Side-chain changes in a minibinder for a YbjN domain-containing protein

The site on this YbjN domain-containing protein from Myxococcota posed a mixed chemical problem. A binder had to cover greasy side chains, satisfy the backbone of a strand, and accommodate charges of both signs nearby. All structures and effects described here came from computer modelling, not from measurement.

Target sequence: MRDGAAAWEIRGVLDEIIRSAAQLLDAPVQKEGDSWFIDVWVFLDPHDESVEPRRQIVQLFGGESGDLLYLSSTIGPYEEGMALADMLRGMVGALHCSLHLAKGPDGAESLRVASAIETDDLDPERLSKRVREVAVFADRFEADLFGRDVDVR

Starting binder: MRLVDFRLRFEDNNGDWYEAEATVLLDDDDDGDRPVSVVVYLIPGGDVDDDLYDELLEAIREFAEDNDLDFSDDDIEAIARARLRSRKRR

A model of the two together, with the target as the first chain:
Amino acid sequence: MRDGAAAWEIRGVLDEIIRSAAQLLDAPVQKEGDSWFIDVWVFLDPHDESVEPRRQIVQLFGGESGDLLYLSSTIGPYEEGMALADMLRGMVGALHCSLHLAKGPDGAESLRVASAIETDDLDPERLSKRVREVAVFADRFEADLFGRDVDVR
Amino acid sequence: MRLVDFRLRFEDNNGDWYEAEATVLLDDDDDGDRPVSVVVYLIPGGDVDDDLYDELLEAIREFAEDNDLDFSDDDIEAIARARLRSRKRR
């Protein structure tokens, strides 16, 4: 079992790496509590210039042991009858991420794209690639499930 | 769907080189390898991206050929335009 001093040192190293990855993404980053949030611009339909790009938020947080950094991005609320099988088929080409159902503090479930990356020898470029993967899949599924017009807010 | 990470290198007329990365989500249905979402960044920042459009197009085309991606000219232009649109939205 690692002591608390080691956990604090790992979080300091992660903060630097996460902020550097956000700089590579040209993306804002904010730390709130034990989590970092990166706002990634995604071009949902690159062939249609009238479709505005979307901001997809990726949450990052460290595991208790410090061996893993977790990434999560929300697709939307879970509703009974969703085409989950089609979403799973859409993930067949995912390199490093998966679909998750997660409960929030209010007990409501949401669909998320999630990943975990090892913190050993982690660098900003490798982290930025993982953030991009999570963001593009989450945004694509959000558009497919909740309509391409969600950007009209 | 499948994901491809583009790593592009190209030069301007002064011999200065640039590097860009893109994460592109492809739809692998009957239309082949068509880009449906793009996340783009440029590792060395540059205010000259509008002046480098032709060089960016060629870099994307060469990457696609090197990786056996069957992109149309429209697909290549879409990826390049996403980079320019990303810069203008900062």
């Amino acid at each position: 079992m690692r002591d608390g001093a080691a956990a604090w040192e790992i979080r300091g190293v992660l903060d630097e790496i996460i902020r550097s990855a956000a700089q590579l993404l040209d993306a804002p980053v904010q730390k709130e509590g034990d989590s970092w949030f990166i706002d990634v611009w995604v071009f949902l339909d690159p062939h249609d210039e009238s479709v505005e790009p979307r901001r997809q938020i990726v949450q990052l947080f460290g595991g208790e042991s410090g061996d893993l950094l977790y990434l999560s991005s929300t697709i939307g609320p879970y509703e009974e009858g969703m085409a989950l099988a089609d979403m799973l088929r859409g993930m067949v080409g995912a390199l490093h991420c998966s679909l998750h159902l997660a409960k929030g503090p209010d007990g409501a479930e949401s669909l998320r794209v999630a990943s975990a990356i090892e913190t050993d020898d982690l660098d900003p470029e490798r982290l930025s690639k993982r953030v991009r993967e999570v963001a593009v899949f989450a945004d694509r599924f959000e558009a497919d499930l909740f309509g391409r017009d969600v950007d009209v807010r | 769907m499948r994901l491809v990470d583009f790593r592009l290198r190209f030069e301007d007329n002064n011999g200065d080189w640039y590097e860009a990365e893109a994460t592109v989500l492809l739809d692998d249905d009957d239309d082949g390898d068509r880009p449906v979402s793009v996340v783009v960044y440029l590792i060395p920042g540059g205010d000259v991206d509008d002046d480098l459009y032709d060089e960016l197009l060629e870099a994307i085309r060469e990457f696609a050929e090197d990786n056996d991606l069957d992109f149309s000219d429209d697909d290549i232009e879409a990826i390049a335009r996403a980079r320019l649109r990303s810069r203008k939205r900062r």

Each mutant was built on the running best, initially the 90-residue starting binder, and compared with it. Replaced residues always belong to the binder, and the partners they touch belong to the target.

The first mutant was Asp5Thr/Arg7Asn/Ala82Ser. Asp5 had formed a salt bridge with the target's Arg132, Arg7 another with Glu125, and Ala82 had rested on Phe43. Predicted binding held steady, and the starting design stayed. The mutant could not be placed reliably, so this says little about whether those bridges mattered.

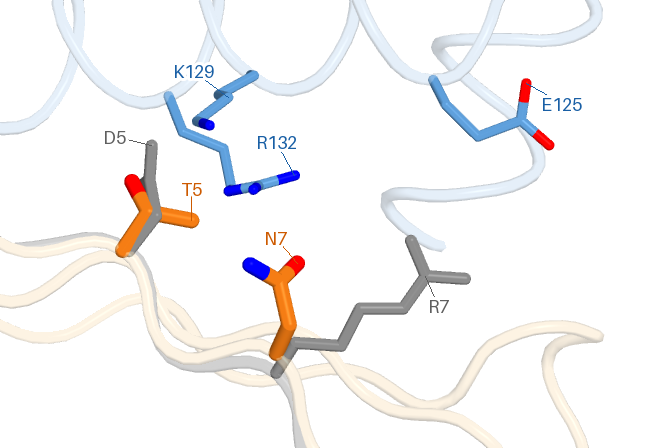
Asp5Thr and Arg7Asn near Glu125, Lys129 and Arg132, with old side chains gray, new ones orange and target residues blue. The close-ups each come from a single predicted structure, whose polar contacts are dashed; the discussion ignores those that don't recur across predictions.

In Ser37Ala/Arg89His, strand residue Ser37 had grazed the target's Val42 to Leu44, while helical Arg89 had paired with Glu52 and touched Pro53. The mutant was predicted to be better able to bind and became the running best. His89 lay against Phe43 and Pro53, and the binder's Val36 gained a backbone hydrogen bond with the target's Asp45. Closer strand pairing may have helped, though neither replacement was tested alone.

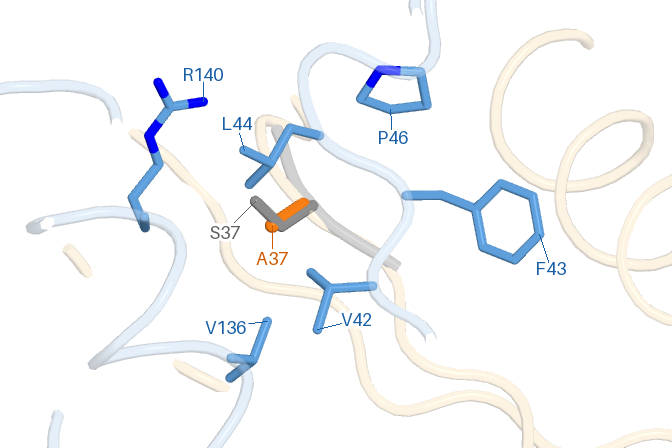
Ser37Ala beside target Val42, Phe43, Leu44, Pro46, Val136 and Arg140.

Next came Asn13Pro/Thr23Ser/Ala82Val. Loop residue Asn13 had no lasting partner, Thr23 had hydrogen-bonded to the target's Arg132 from a strand, and Ala82 had touched Phe43. The combination improved modelled binding and was carried forward. Ser23 kept the hydrogen bond, Pro13 made no steady contact, and the binder's Ala37 now met the target's Leu44. The larger Val82 may have covered Phe43 better, but its share is unknown.

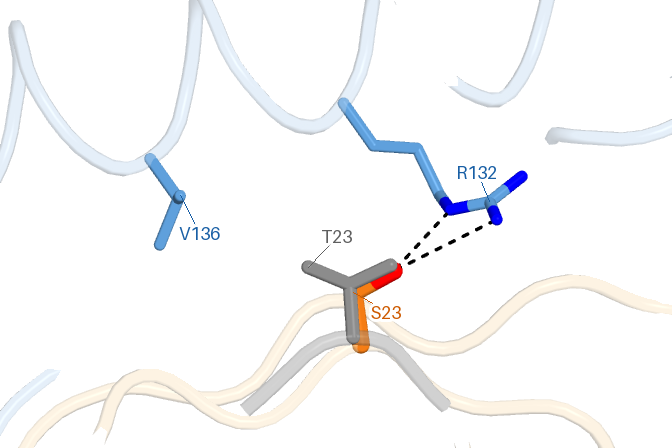
Thr23Ser beside target Arg132 and Val136.

Asp5Lys/Leu42Ile/Asp74Asn changed an aspartate now paired with the target's Lys129, a loop leucine whose backbone bonded to Leu24, and an aspartate grazing His47. Predicted affinity decreased sharply, and the mutant was dropped. No dependable pose emerged. A lysine facing Lys129 and Arg132 could be repelled, although the other replacements might also have contributed.

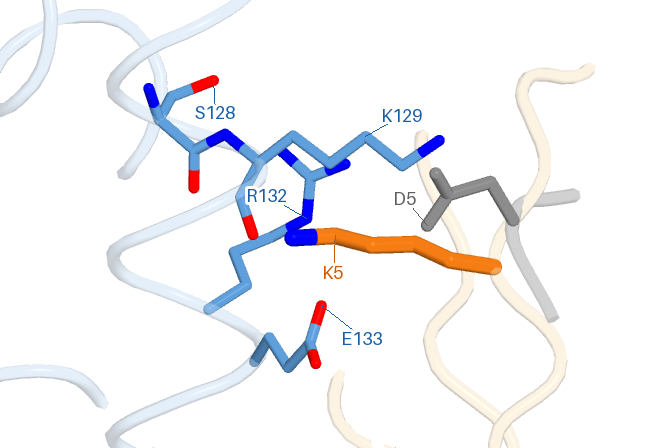
Asp5Lys laid onto the earlier pose, near target Ser128, Lys129, Arg132 and Glu133.

Asp75Ser replaced a helical carboxylate that had hydrogen-bonded to the target's His47. The modelled grip was far looser, so Asp75 stayed. Serine bonded instead to the backbone of Pro46 and Asp48, and the binder's Leu42 lost its contacts with the target's Leu24 and Asp26. The carboxylate probably helped hold the binder in position against the histidine's loop.

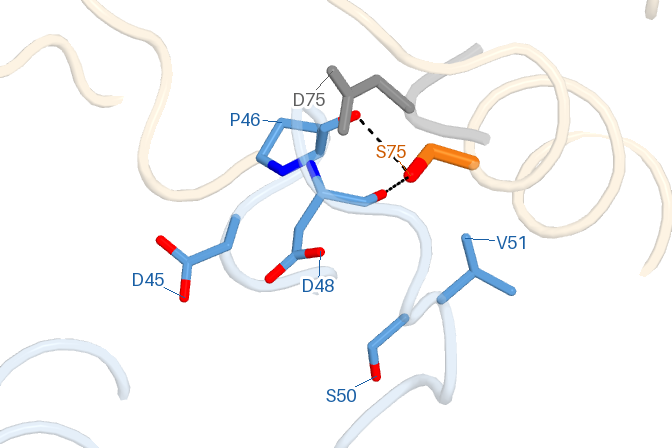
Asp75Ser with the old binder laid onto the new pose, near target Asp45, Pro46, Asp48, Ser50 and Val51.

In Leu25Trp/Asp74His, the strand leucine had nestled against Val136, Phe137 and Arg140 on a target helix, while Asp74 had only brushed His47. The predicted interface was much less stable, and neither replacement was kept. The pose was uncertain, but tryptophan may have been too bulky for the leucine's space.

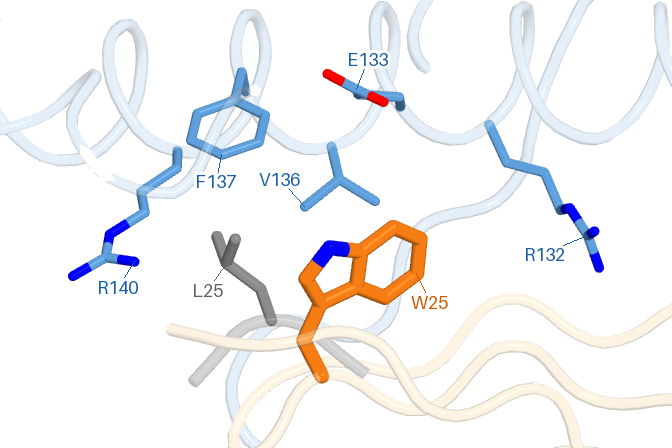
Leu25Trp near target Arg132, Glu133, Val136, Phe137 and Arg140.

Leu25Met/Asp74Asn/Ala78Ile altered the same two positions and a helical alanine lying against the target's Pro46 and His47. Computed binding was far lower, leaving the running best unchanged. Again there was no trustworthy pose. Methionine might fit less snugly than leucine, or isoleucine might crowd the loop. Both Leu25 mutants also changed Asp74, so the causes remain entangled.

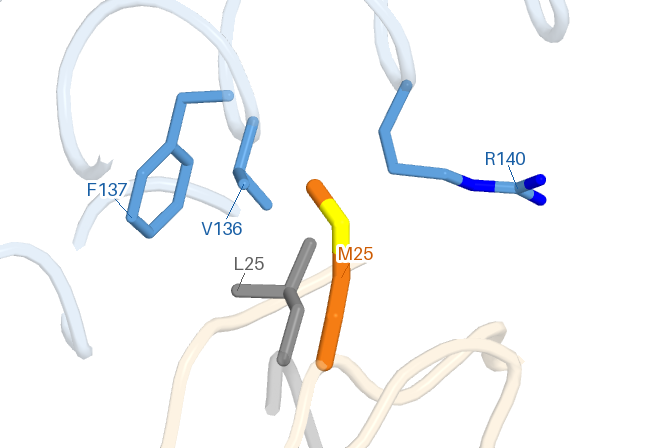
Leu25Met near target Val136, Phe137 and Arg140.

Asp75Arg/Arg85Lys changed the partner of the target's His47 and a helical arginine that had touched Phe43 and Glu49 and bonded to the Val51 backbone. The mutant was expected to be much less able to bind and was set aside. Its placement was unresolved. Losing Asp75 had already been costly alone, and lysine lacks arginine's flat group of hydrogen-bond donors.

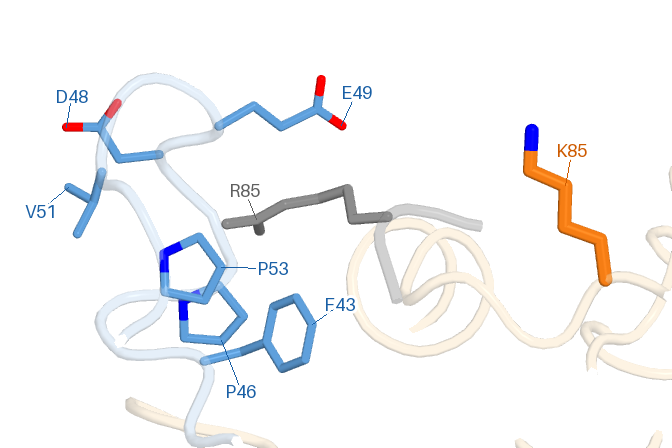
Arg85Lys laid onto the earlier pose, near target Phe43, Pro46, Glu49 and Val51.

Ser86Ala removed a hydroxyl from a helical residue touching the target's Phe43. This improved predicted binding and gave a new running best. Ala86 kept the same contact and no new ones appeared. A methyl group plausibly suits an aromatic face better than a hydroxyl does, and alanine also favors helices.

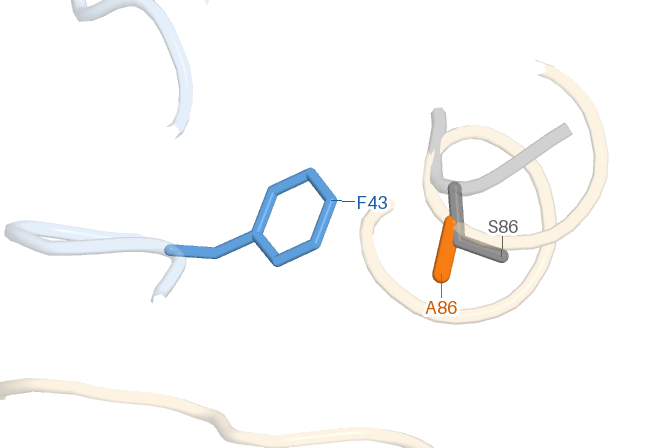
Ser86Ala against target Phe43.

In Val38Ile/Ile43Arg/Gly45Ser, Val38 had paired its backbone with the target's Phe43 and touched Pro46, while the two loop residues had no regular partners. Modelled affinity decreased, and the mutant was not kept. Ile38 preserved valine's contacts, Arg43 reached the target's Leu24, and Ser45 found no partner. The binder's Ala37 lost the target's Leu44, but the contacts offer no clear cause.

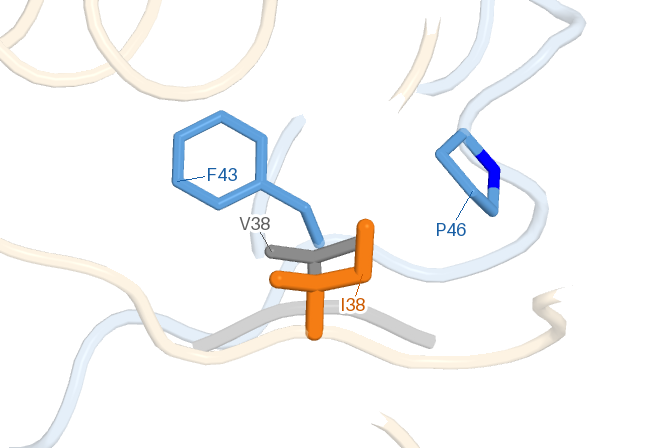
Val38Ile beside target Phe43 and Pro46.

Glu21Asp/Tyr41Ser/Ile43Arg involved three loop residues. Glu21 had sat near the target's like-charged Glu125, Tyr41 had lain on Leu24 and Leu25 and bonded to Arg132, and Ile43 had no steady contact. The predicted grip was tighter, and this became the running best. Asp21 no longer crowded Glu125, Ser41 bonded to the Leu24 backbone, and Arg43 touched Leu24 while forming a salt bridge with Glu125. That bridge had not appeared in the preceding mutant, so the smaller neighbors may have made room for it.

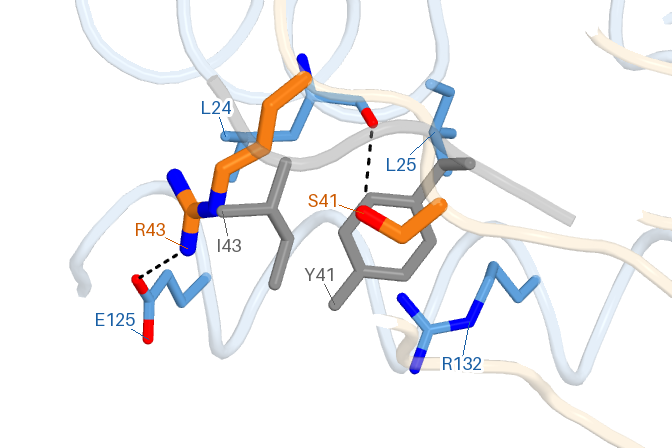
Tyr41Ser and Ile43Arg near target Leu24, Leu25, Glu125 and Arg132.

Asp29Glu/Val38Ile/Val48Leu changed two loop residues without lasting target contacts, plus the valine paired with the target's Phe43. The modelled interface was less stable, and the running best stood. Ile38 again kept its contacts, while Glu29 and Leu48 made none, leaving the decline unexplained.

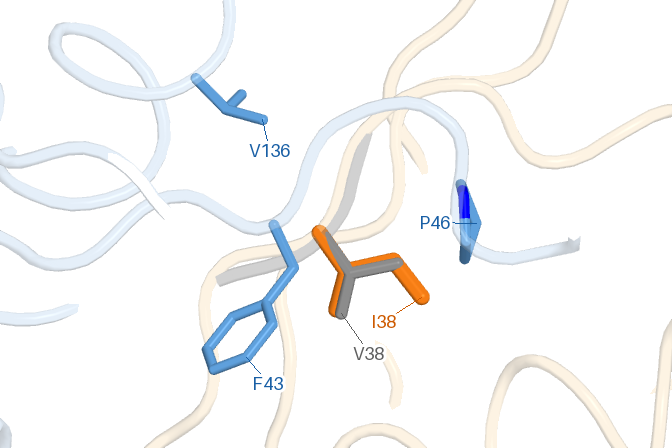
Val38Ile near target Phe43, Pro46 and Val136.

In Arg7Ser/Leu69Val, neither loop residue had been in steady contact with the target in the running best. Predicted binding was lower, so both were retained. Ser7 just reached the target's Lys129, and the binder's Arg43 lost its bridge to Glu125, which suggests an indirect effect.

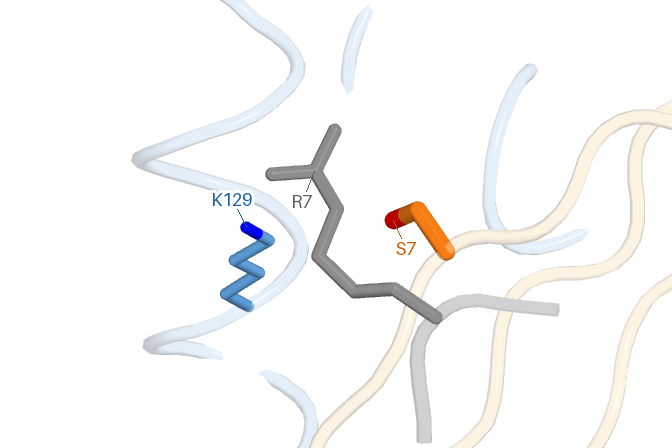
Arg7Ser near target Lys129.

Ala22Ser/Arg34Gly/Ala37Ser altered three strand residues that had lightly touched the target's Arg132, His47 and the stretch from Val42 to Pro46, respectively. The mutant was predicted to be far less able to bind and was discarded. The serines still touched lightly and Gly34 lost contact. The binder's Val36 and Arg43 no longer rested on the target's Arg140 and Leu24. Glycine may have loosened the strand, or a hydroxyl at 37 may have suited its largely nonpolar surroundings poorly.

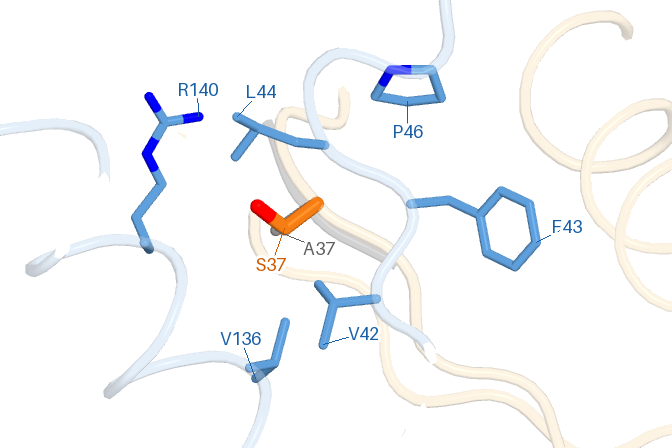
Ala37Ser beside target Val42, Phe43, Leu44, Pro46, Val136 and Arg140.

Asp16Val/Asp75Ser combined a strand position lacking target partners with the aspartate that bonded to and lay against the target's His47. It impaired computed binding and was not adopted. Ser75 kept a hydrogen bond to His47 but lost the packing, and the binder's Leu3 lost the target's Gly93 and Phe137. Val16 found no partner. Serine again seemed a poor substitute for the carboxylate.

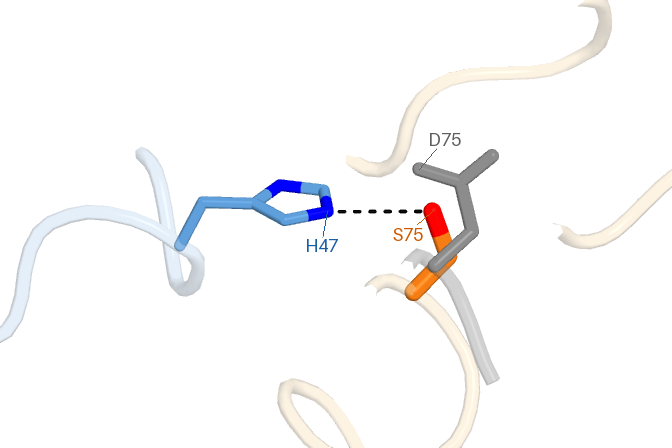
Asp75Ser beside target His47.

Val38Ile, on its own, added a carbon to the residue contacting the target's Phe43 and Pro46. Predicted affinity was roughly maintained, and valine stayed. Both contacts survived, as expected when strand pairing depends on the backbone. The earlier declines with Ile38 therefore probably involved the accompanying replacements.

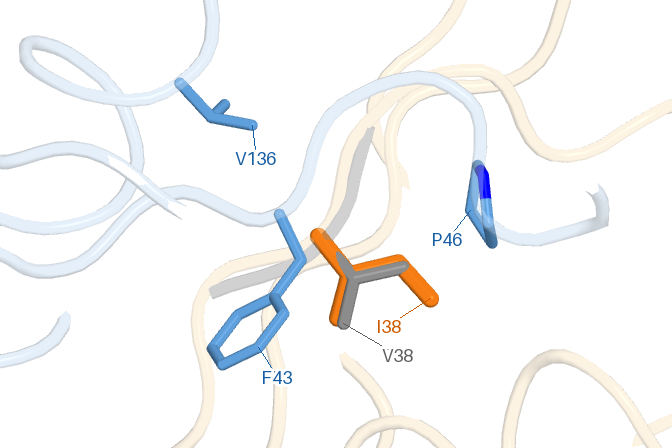
Val38Ile alongside target Phe43, Pro46 and Val136.

The overall best carried Asn13Pro/Glu21Asp/Thr23Ser/Ser37Ala/Tyr41Ser/Ile43Arg/Ala82Val/Ser86Ala/Arg89His. It was predicted to bind far better than the starting design, with a confidently modelled interface.

Final binder: MRLVDFRLRFEDPNGDWYEADASVLLDDDDDGDRPVAVVVSLRPGGDVDDDLYDELLEAIREFAEDNDLDFSDDDIEAIARVRLRARKHR

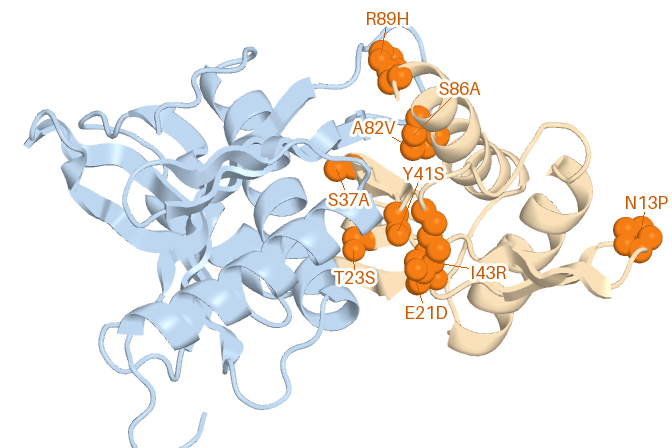
The final complex, with the target pale blue, the binder pale orange and side chains that differ from the start as orange spheres.

For this target, the predictions favored a binder strand paired through residues 36 and 38 with the target's Asp45 and Phe43, with alanine between them. Nonpolar binder residues Met1, Leu3, Leu25 and Val39 covered the helix bearing the target's Val136 and Phe137. Small nonpolar side chains at binder positions 82 and 86 suited the target's Phe43, with direct evidence for Ala86.

Among polar contacts, the best-supported preference was for binder Asp75 facing the target's His47. The favored design also had Ser23 at the target's Arg132, Arg85 along the Glu49 loop, and small residues at 21 and 41 with Arg43 reaching the target's Glu125. The predictions argued against serine at 75 or 86 and, less certainly because replacements came in groups, against lysine at 5, changing Leu25, bulk at 78, glycine at 34 and serine at 37.